The site on this target, an alphaproteobacterial protein containing the ATP synthase alpha subunit C-terminal domain, posed a problem of mixed chemistry. Its helices and loops placed nonpolar side chains beside acidic, basic and amide groups, so a nanobody had to cover hydrophobic surface without leaving buried polar groups unpaired. All structures were models, and the effects on binding were computed from them rather than measured.

Target sequence: MKLELAQYREMAAFAQFGSDLDASTQKLLNRGSKLTELLKQKQFSPMTVAEQVISVFCGVRGYLDDIELKDIAQFESKIIEKCKSEKPEIIESISASGKLEEDTEKLLVEIINEFKKNLN

Starting nanobody: QVQLQESGGGLVQPGGSLRLSCAASGDIAITISMGWYRQAPGHQRELVAVKMDGGLTAYTESVKGRFTISRDNARKMVYLQMNSLKPEDTAVYYCNAEVFIIRNNQLLEEEYWGQGTQVTVSS

Computed backbone of the complex, before any changes:
């Protein structure tokens, strides 16, 4: 999987040559860096498509925004394991449908929030 | 196949307003972002506004405070509210989406563009 995030590249170019960025743009660039790191790590990890969907969901929805780059792989692994052990229907639904349907997304959000609550 | 369909362009006087709409259809696994680009004759296409799935937005400097991007996730719509329009805003506006799709049991990152809608600001 090759990652080409056009919007992040354009905003990163502004940051390289611009003076001040507003808070919203800084957060977008931070999220882009987390998503980029997450997708680099997948090149070396054998994951199913459903597991990949869960992983990129965490990045896109900002659940990695406060996770240091060095810790993303562990966070990803633990979220997937928690889905498998507590709500295997999440992975089953994604595998069967090829989508992240609204009901399945709600369950996934519950798993992520529960996990992040226990981190602190 | 993912498709983007724009609407809402037109001719407006300086200081006026327009609202652009873009509908996404097709089998998307996860939407990364939806946004708007524009291209005036003789110029490169430039980012106008982008909204990530998850709420973050960014705007090019020349439209901050005048344009507002919003999204209706249930209807897979993105909107661009354009207020206080200036002649310099005259361009073809393109909807853009970056998404993940599943094809042949692979998760793929894909970028899609609409056809463009003309916005003309002149008296």
């Amino acid at each position: 999987m090759k990652l080409e995030l056009a919007q992040y590249r354009e905003m990163a170019a502004f940051a390289q040559f611009g003076s001040d960025l507003d808070a919203s743009t800084q957060k977008l660039l931070n999220r882009g860096s987390k998503l980029t790191e997450l997708l680099k790590q997948k090149q070396f990890s054998p994951m199913t498509v459903a597991e990949q969907v869960i992983s990129v969901f965490c990045g896109v929805r900002g659940y990695l925004d406060d996770i240091e780059l060095k810790d993303i792989a562990q966070f990803e692994s633990k979220i997937i394991e928690k889905c498998k052990s507590e709500k295997p229907e999440i992975i089953e639904s994604i595998s069967a449908s090829g989508k992240l349907e609204e009901d399945t997304e709600k369950l996934l959000v519950e798993i992520i929030n529960e996990f992040k609550k226990n981190l602190n | 196949q993912v498709q983007l369909q724009e609407s809402g362009g037109g001719l407006v006087q300086p200081g006026g307003s327009l609202r652009l709409s873009c509908a996404a259809s097709g089998d998307i696994a996860i939407t990364i972002s939806m946004g708007w680009y524009r291209q005036a004759p003789g110029h490169q296409r430039e980012l106008v506004a982008v909204k990530m799935d998850g709420g973050l937005t960014a705007y090019t400097e020349s439209v901050k405070g005048r344009f507002t991007i919003s999204r209706d996730n249930a209807r897979k719509m993105v909107y661009l509210q354009m207020n206080s329009l200036k002649p310099e805003d005259t361009a073809v506006y393109y909807c853009n989406a970056e998404v993940f799709i599943i094809r042949n049991n692979q998760l793929l990152e894909e970028e899609y563009w609409g056809q463009g809608t003309q916005v003309t600001v002149s008296s």

Both chains were numbered sequentially, without an antibody numbering scheme. Each mutant was built on and compared with the current lead, initially the starting nanobody. All substitutions were in the binder.

## Mutant 1

Ala58Tyr/Glu109Val reduced predicted binding. In CDR3, Glu109 had rested against target Leu3 and Glu4 and hydrogen-bonded to the Glu4 backbone, whereas valine only grazed the target. In CDR2, Tyr58 kept alanine's contact with target Met11, but binder Leu47 lost that residue, and binder Thr57 lost its backbone hydrogen bond to target Ser24. Either substitution could have been responsible, and neither was kept.

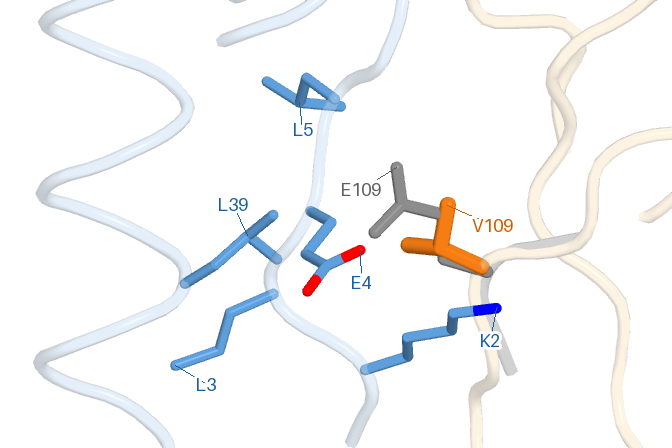
Glu109Val near target Leu3, Glu4 and Leu5, with the old side chain in gray, the new one in orange and target residues in blue. The close-ups each come from a single predicted structure, whose polar contacts are dashed; the text counts only contacts that most of the models share.

## Mutant 2

With Ile30Leu/Thr57Pro, predicted binding was essentially unchanged, and the lead stayed in place. In CDR1, leucine still covered target Val56, Phe57 and Val60, although it no longer reached Val53. Pro57 preserved the backbone hydrogen bond to target Ser24, plausibly because proline retains a carbonyl acceptor. Binder Leu56 and Leu107 lost contact with target Leu28 and Met1, respectively, at no evident net cost.

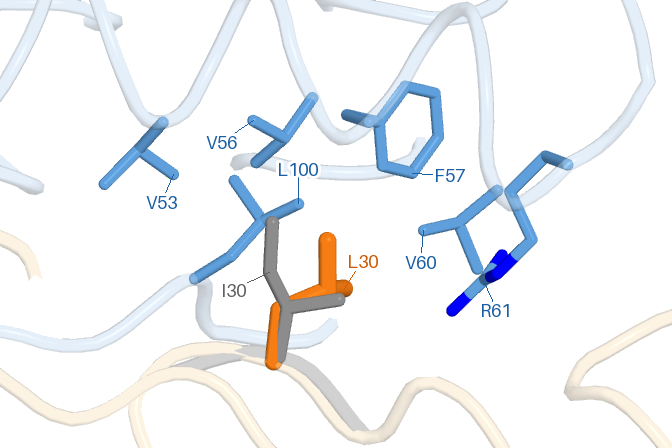
Ile30Leu beside target Val53, Val56, Phe57 and Val60.

## Mutant 3

Met34Glu/Asp53Ala/Gln106Arg improved predicted binding and became the current lead. In CDR2, Ala53 gave up aspartate's salt bridge to target Arg61 but stayed against that residue and gained a backbone hydrogen bond to target Arg31. Position 34 had no persistent target contact before or after, and position 106 only brushed target Val49. The smaller residue may have let CDR2 settle better, although its contribution was not isolated.

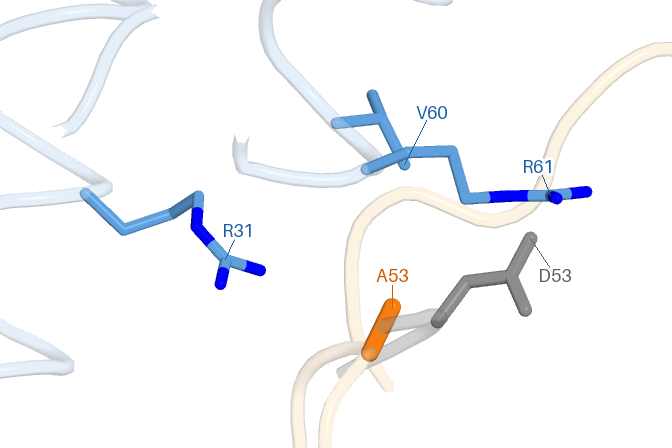
Asp53Ala with target Arg31, Val60 and Arg61.

## Mutant 4

Gly35Glu/Leu107Arg sharply reduced predicted binding and was discarded. The complex could not be modelled reliably, so the new contacts were unknown. In the lead, CDR3 Leu107 lay against target Met1, Gln52, Val53 and Val56, a largely nonpolar surface likely to disfavor a charge. CDR1 Gly35, at the fringe of target Gln7, may also have lacked room for glutamate.

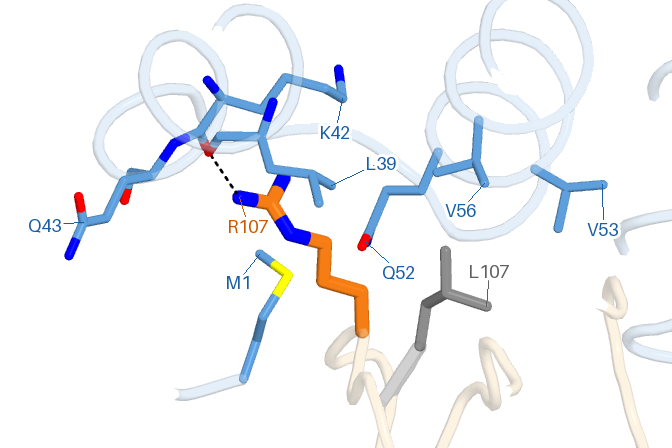
Leu107Arg with target Met1, Gln52, Val53 and Val56.

## Mutant 5

Ala53Tyr/Leu107Gln was expected to hurt binding severely. Gln107 made a backbone hydrogen bond to target Gln52 but lost leucine's nonpolar contacts. Tyr53 lay against target Val60 and Arg61 and hydrogen-bonded to the latter, replacing the bond to Arg31. Added contacts from binder Ile32 and Phe100 did not compensate. The loss of leucine was a plausible cause, and the lead was retained.

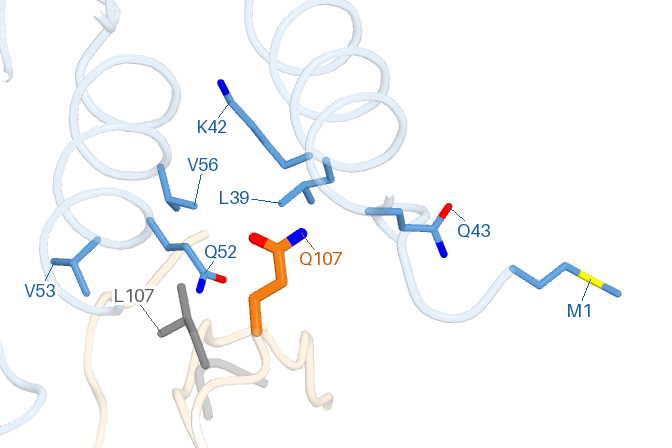
Leu107Gln near target Met1, Gln52, Val53 and Val56.

## Mutant 6

Predicted binding fell with Asn96Asp/Asn105Leu/Leu107Tyr, a CDR3 mutant that was not kept. Tyr107 held target Gln52, Val53 and Val56 but lost Met1. Asp96 still hydrogen-bonded to target Gln7, now through backbone as well, and position 105 remained marginal to target Val49. The milder loss than with arginine or glutamine at 107 suggested that a ring partly replaced leucine, although the accompanying substitutions differed.

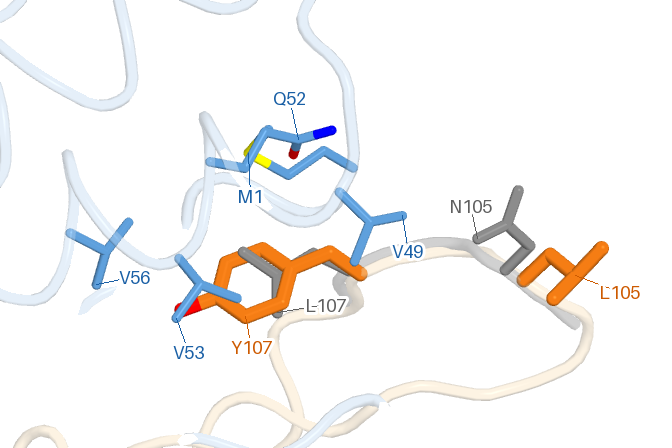
Leu107Tyr and Asn105Leu with target Met1, Val49, Gln52, Val53 and Val56.

## Mutant 7

Leu56Lys/Tyr59Met caused a large drop in predicted binding and was rejected. CDR2 Leu56 had nestled among target Lys27, Leu28 and Arg31. Lysine kept only Lys27, bringing two positive charges together, and the nanobody changed its modelled position. Since Tyr59 had given up only a faint contact with target Met11, repulsion and lost packing at 56 were the likelier explanation.

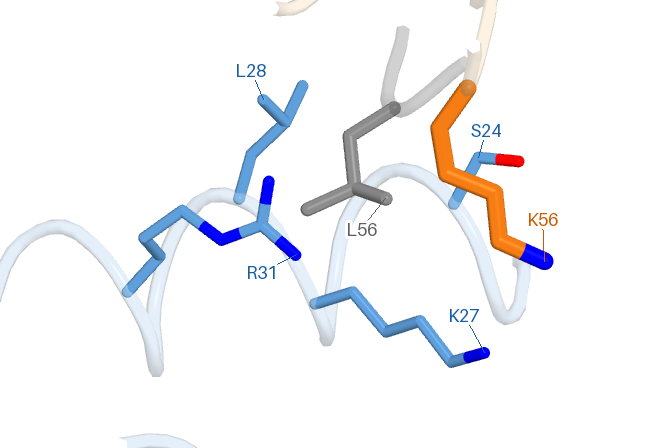
Leu56Lys beside target Lys27, Leu28 and Arg31.

## Mutant 8

For Met52Ser/Phe100Tyr, predicted binding was reduced, and the lead stood. Serine scarcely reached target Leu28 and Arg31, which CDR2 Met52 had covered. CDR3 Tyr100 kept target Val56 but lost Met1. Binder Ile30 also lost target Val60, and binder Ala53 its bond to target Arg31. Both substitutions made nonpolar contact residues more polar, and either may have contributed.

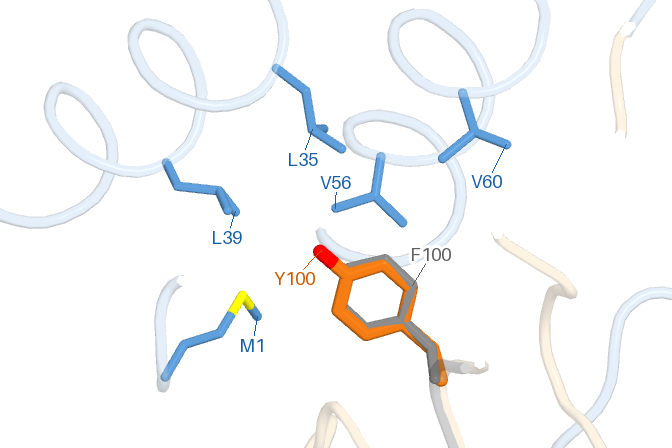
Phe100Tyr near target Met1, Leu39 and Val56.

## Mutant 9

Arg106Pro/Glu109Leu reduced predicted binding greatly and was not adopted. Leu109 still touched target Leu3 but could not reproduce glutamate's hydrogen bonds to the backbone of target Leu3, Glu4 and Leu5. Position 106 remained peripheral, yet nearby binder Ile102 and Leu107 lost target Val49 and Val56, respectively. Proline may have distorted CDR3, although this mutant could not separate the two substitutions.

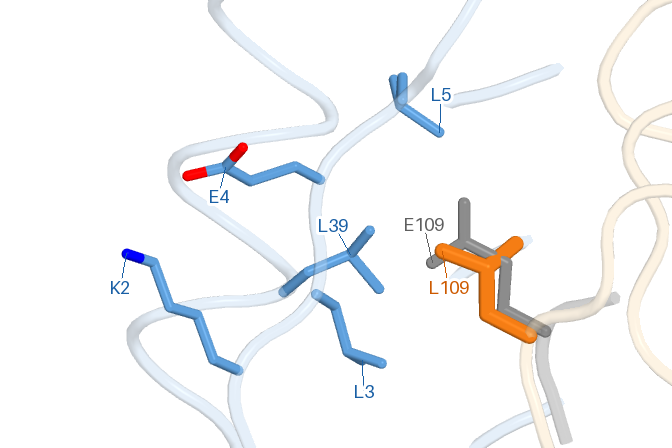
Glu109Leu alongside target Leu3, Glu4 and Leu5.

## Mutant 10

Thr31Ile/Met52Phe/Asn96Leu left predicted binding about the same and did not replace the lead. Phe52 kept target Leu28 and exchanged Arg31 for Gln7 and Tyr8. Leu96 traded a hydrogen bond to target Gln7 for nonpolar contact, while framework Tyr37 gained a bond to that glutamine. Position 31 stayed at the edge of target Val60. Position 52 thus appeared to tolerate another large hydrophobic residue.

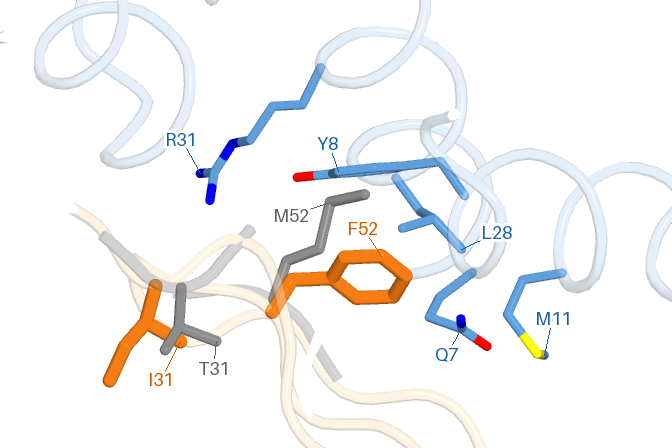
Met52Phe and Thr31Ile, with target Gln7, Tyr8, Leu28 and Arg31.

## Mutant 11

Leu56Asp/Leu107Gln was expected to hurt binding badly and was dropped. Asp56 formed a salt bridge with target Arg31 and kept Leu28, but lost Lys27. Gln107 engaged only target Gln52, leaving Met1, Val53 and Val56. The new polar bonds apparently could not repay the removal of two leucines. Because Gln107 had also appeared in another strongly disfavored mutant, the cost of Asp56 itself remained uncertain.

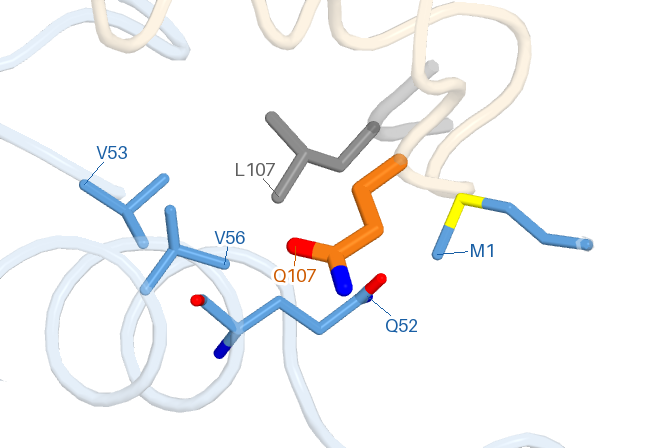
Leu107Gln with target Met1, Gln52, Val53 and Val56.

## Mutant 12

Ser33Ile/Val50Thr/Ala58Lys made no clear difference to predicted binding, so the lead was retained. Around target Gln7, position 33 switched from hydrogen bonding to nonpolar contact while position 50 did the reverse, changes that may have offset each other. Lys58 kept alanine's contacts with target Met11 and Thr25 and added a hydrogen bond to Thr25, without net benefit.

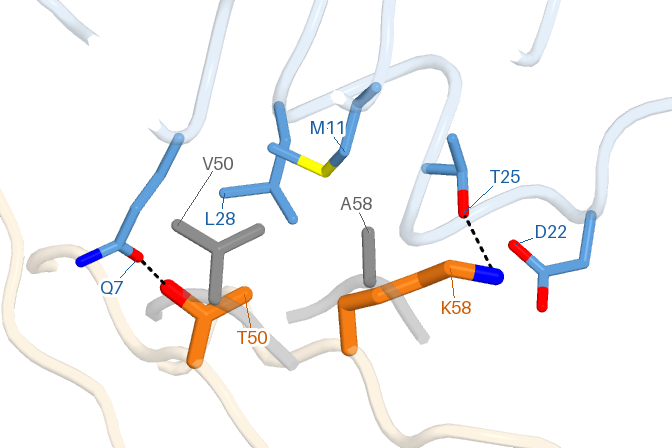
Ala58Lys and Val50Thr near target Gln7, Met11 and Thr25.

## Mutant 13

Predicted binding improved with Ser33Gln/Glu109Leu, which became the current lead. CDR1 Gln33 preserved serine's hydrogen bond to target Gln7 and, being longer, also lay against it. Leu109 exchanged glutamate's bonds to the target backbone for hydrophobic contact with target Leu5, which binder Ile32 also gained. Those bonds were therefore dispensable here, suggesting that the loss in mutant 9 depended on Pro106.

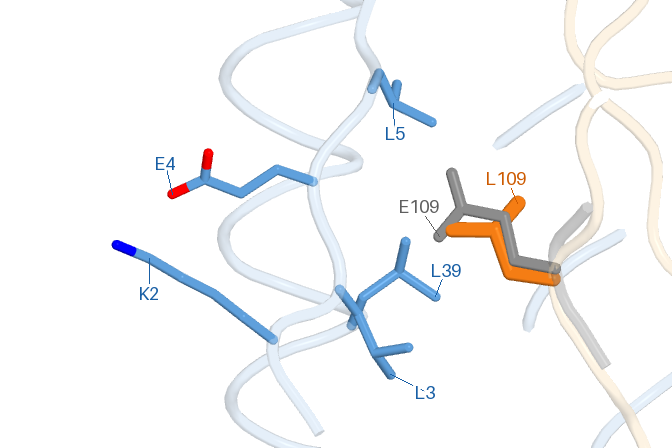
Glu109Leu near target Leu3, Glu4 and Leu5.

## Mutant 14

Asp27Gly/Asn105Lys lowered predicted binding and was set aside. Glycine removed the CDR1 salt bridge to target Lys99 and made no lasting contact in its place. Lys105, like asparagine, only skimmed target Val49, while binder Ile102 gained target Val53. The uncompensated loss of the ion pair, or greater loop flexibility, may have accounted for the decline.

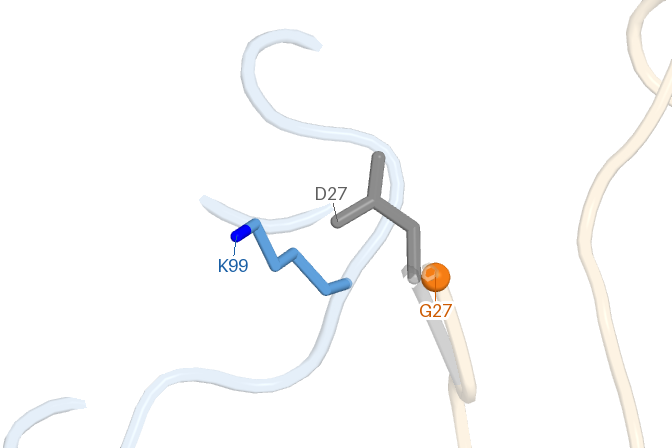
Asp27Gly beside target Lys99.

## Mutant 15

Ala29Val/Ile32Lys improved predicted binding and was adopted. In CDR1, Val29 reached target Val53, whereas alanine had only grazed target Gly98 and Leu100. Lys32 left target Leu5, lay along Leu35 and formed a salt bridge with Glu10, plausibly satisfying both its hydrocarbon chain and its charge. Binder Ile30 gained target Leu100. Binder Gln33 and Val50 lost packing with target Gln7, and the bridge from binder Asp27 to target Lys99 disappeared, so that pair was not indispensable.

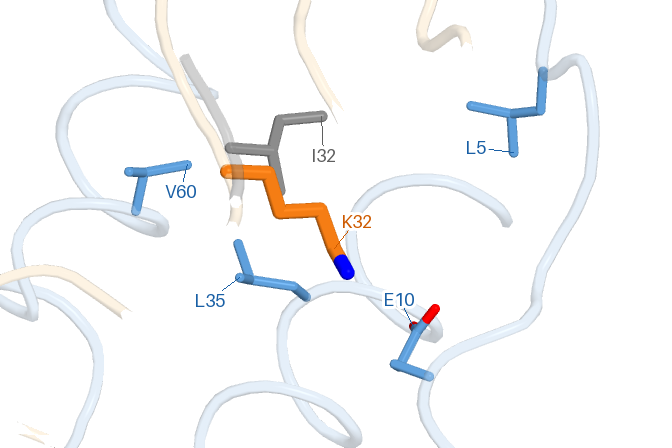
Ile32Lys with target Leu5, Glu10 and Leu35.

## Final design and site preferences

Mutant 15 was the best design overall, with a confidently modelled interface and predicted binding far better than that of the starting nanobody. It carried Ala29Val/Ile32Lys/Ser33Gln/Met34Glu/Asp53Ala/Gln106Arg/Glu109Leu.

Final nanobody: QVQLQESGGGLVQPGGSLRLSCAASGDIVITKQEGWYRQAPGHQRELVAVKMAGGLTAYTESVKGRFTISRDNARKMVYLQMNSLKPEDTAVYYCNAEVFIIRNNRLLLEEYWGQGTQVTVSS

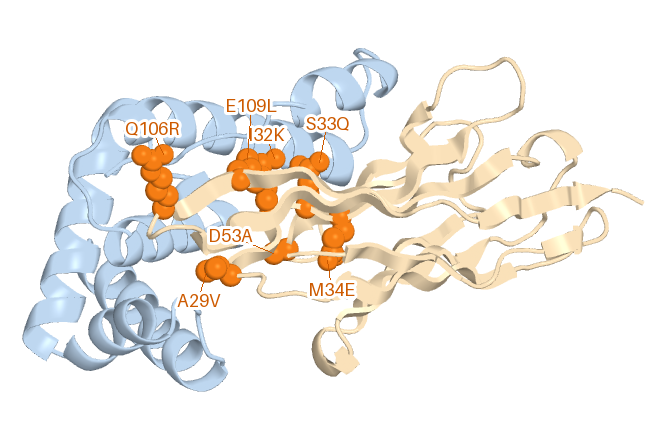
The final complex, with the target in pale blue, the binder in pale orange and side chains that differ from the start as orange spheres.

The predictions favored hydrophobic coverage of two target surfaces, although no substitution was tested alone. Binder Val29, Ile30, Phe100, Ile102 and Leu107 covered the surface around target Val49, Val53, Val56, Phe57 and Val60. Leucine was preferred at 107, since every mutant replacing it fared worse, while position 30 accepted isoleucine or leucine. On the second surface, around target Leu28 and Arg31, the models favored a large nonpolar residue at binder position 52 and leucine at 56, with alanine at 53 and backbone hydrogen bonds securing CDR2.

Charges appeared best placed where they had a partner and preserved these surfaces. In the final model, binder Lys32, Arg106 and Glu111 paired with target Glu10, Glu4 and Arg9, respectively, although binder Glu98 sat near the like charge of target Glu10. The predictions argued against polar or charged replacements for binder Leu107, charge at 56, a small polar residue at 52 and proline at 106. They gave no support to trading these hydrophobic contacts for an extra hydrogen bond or salt bridge.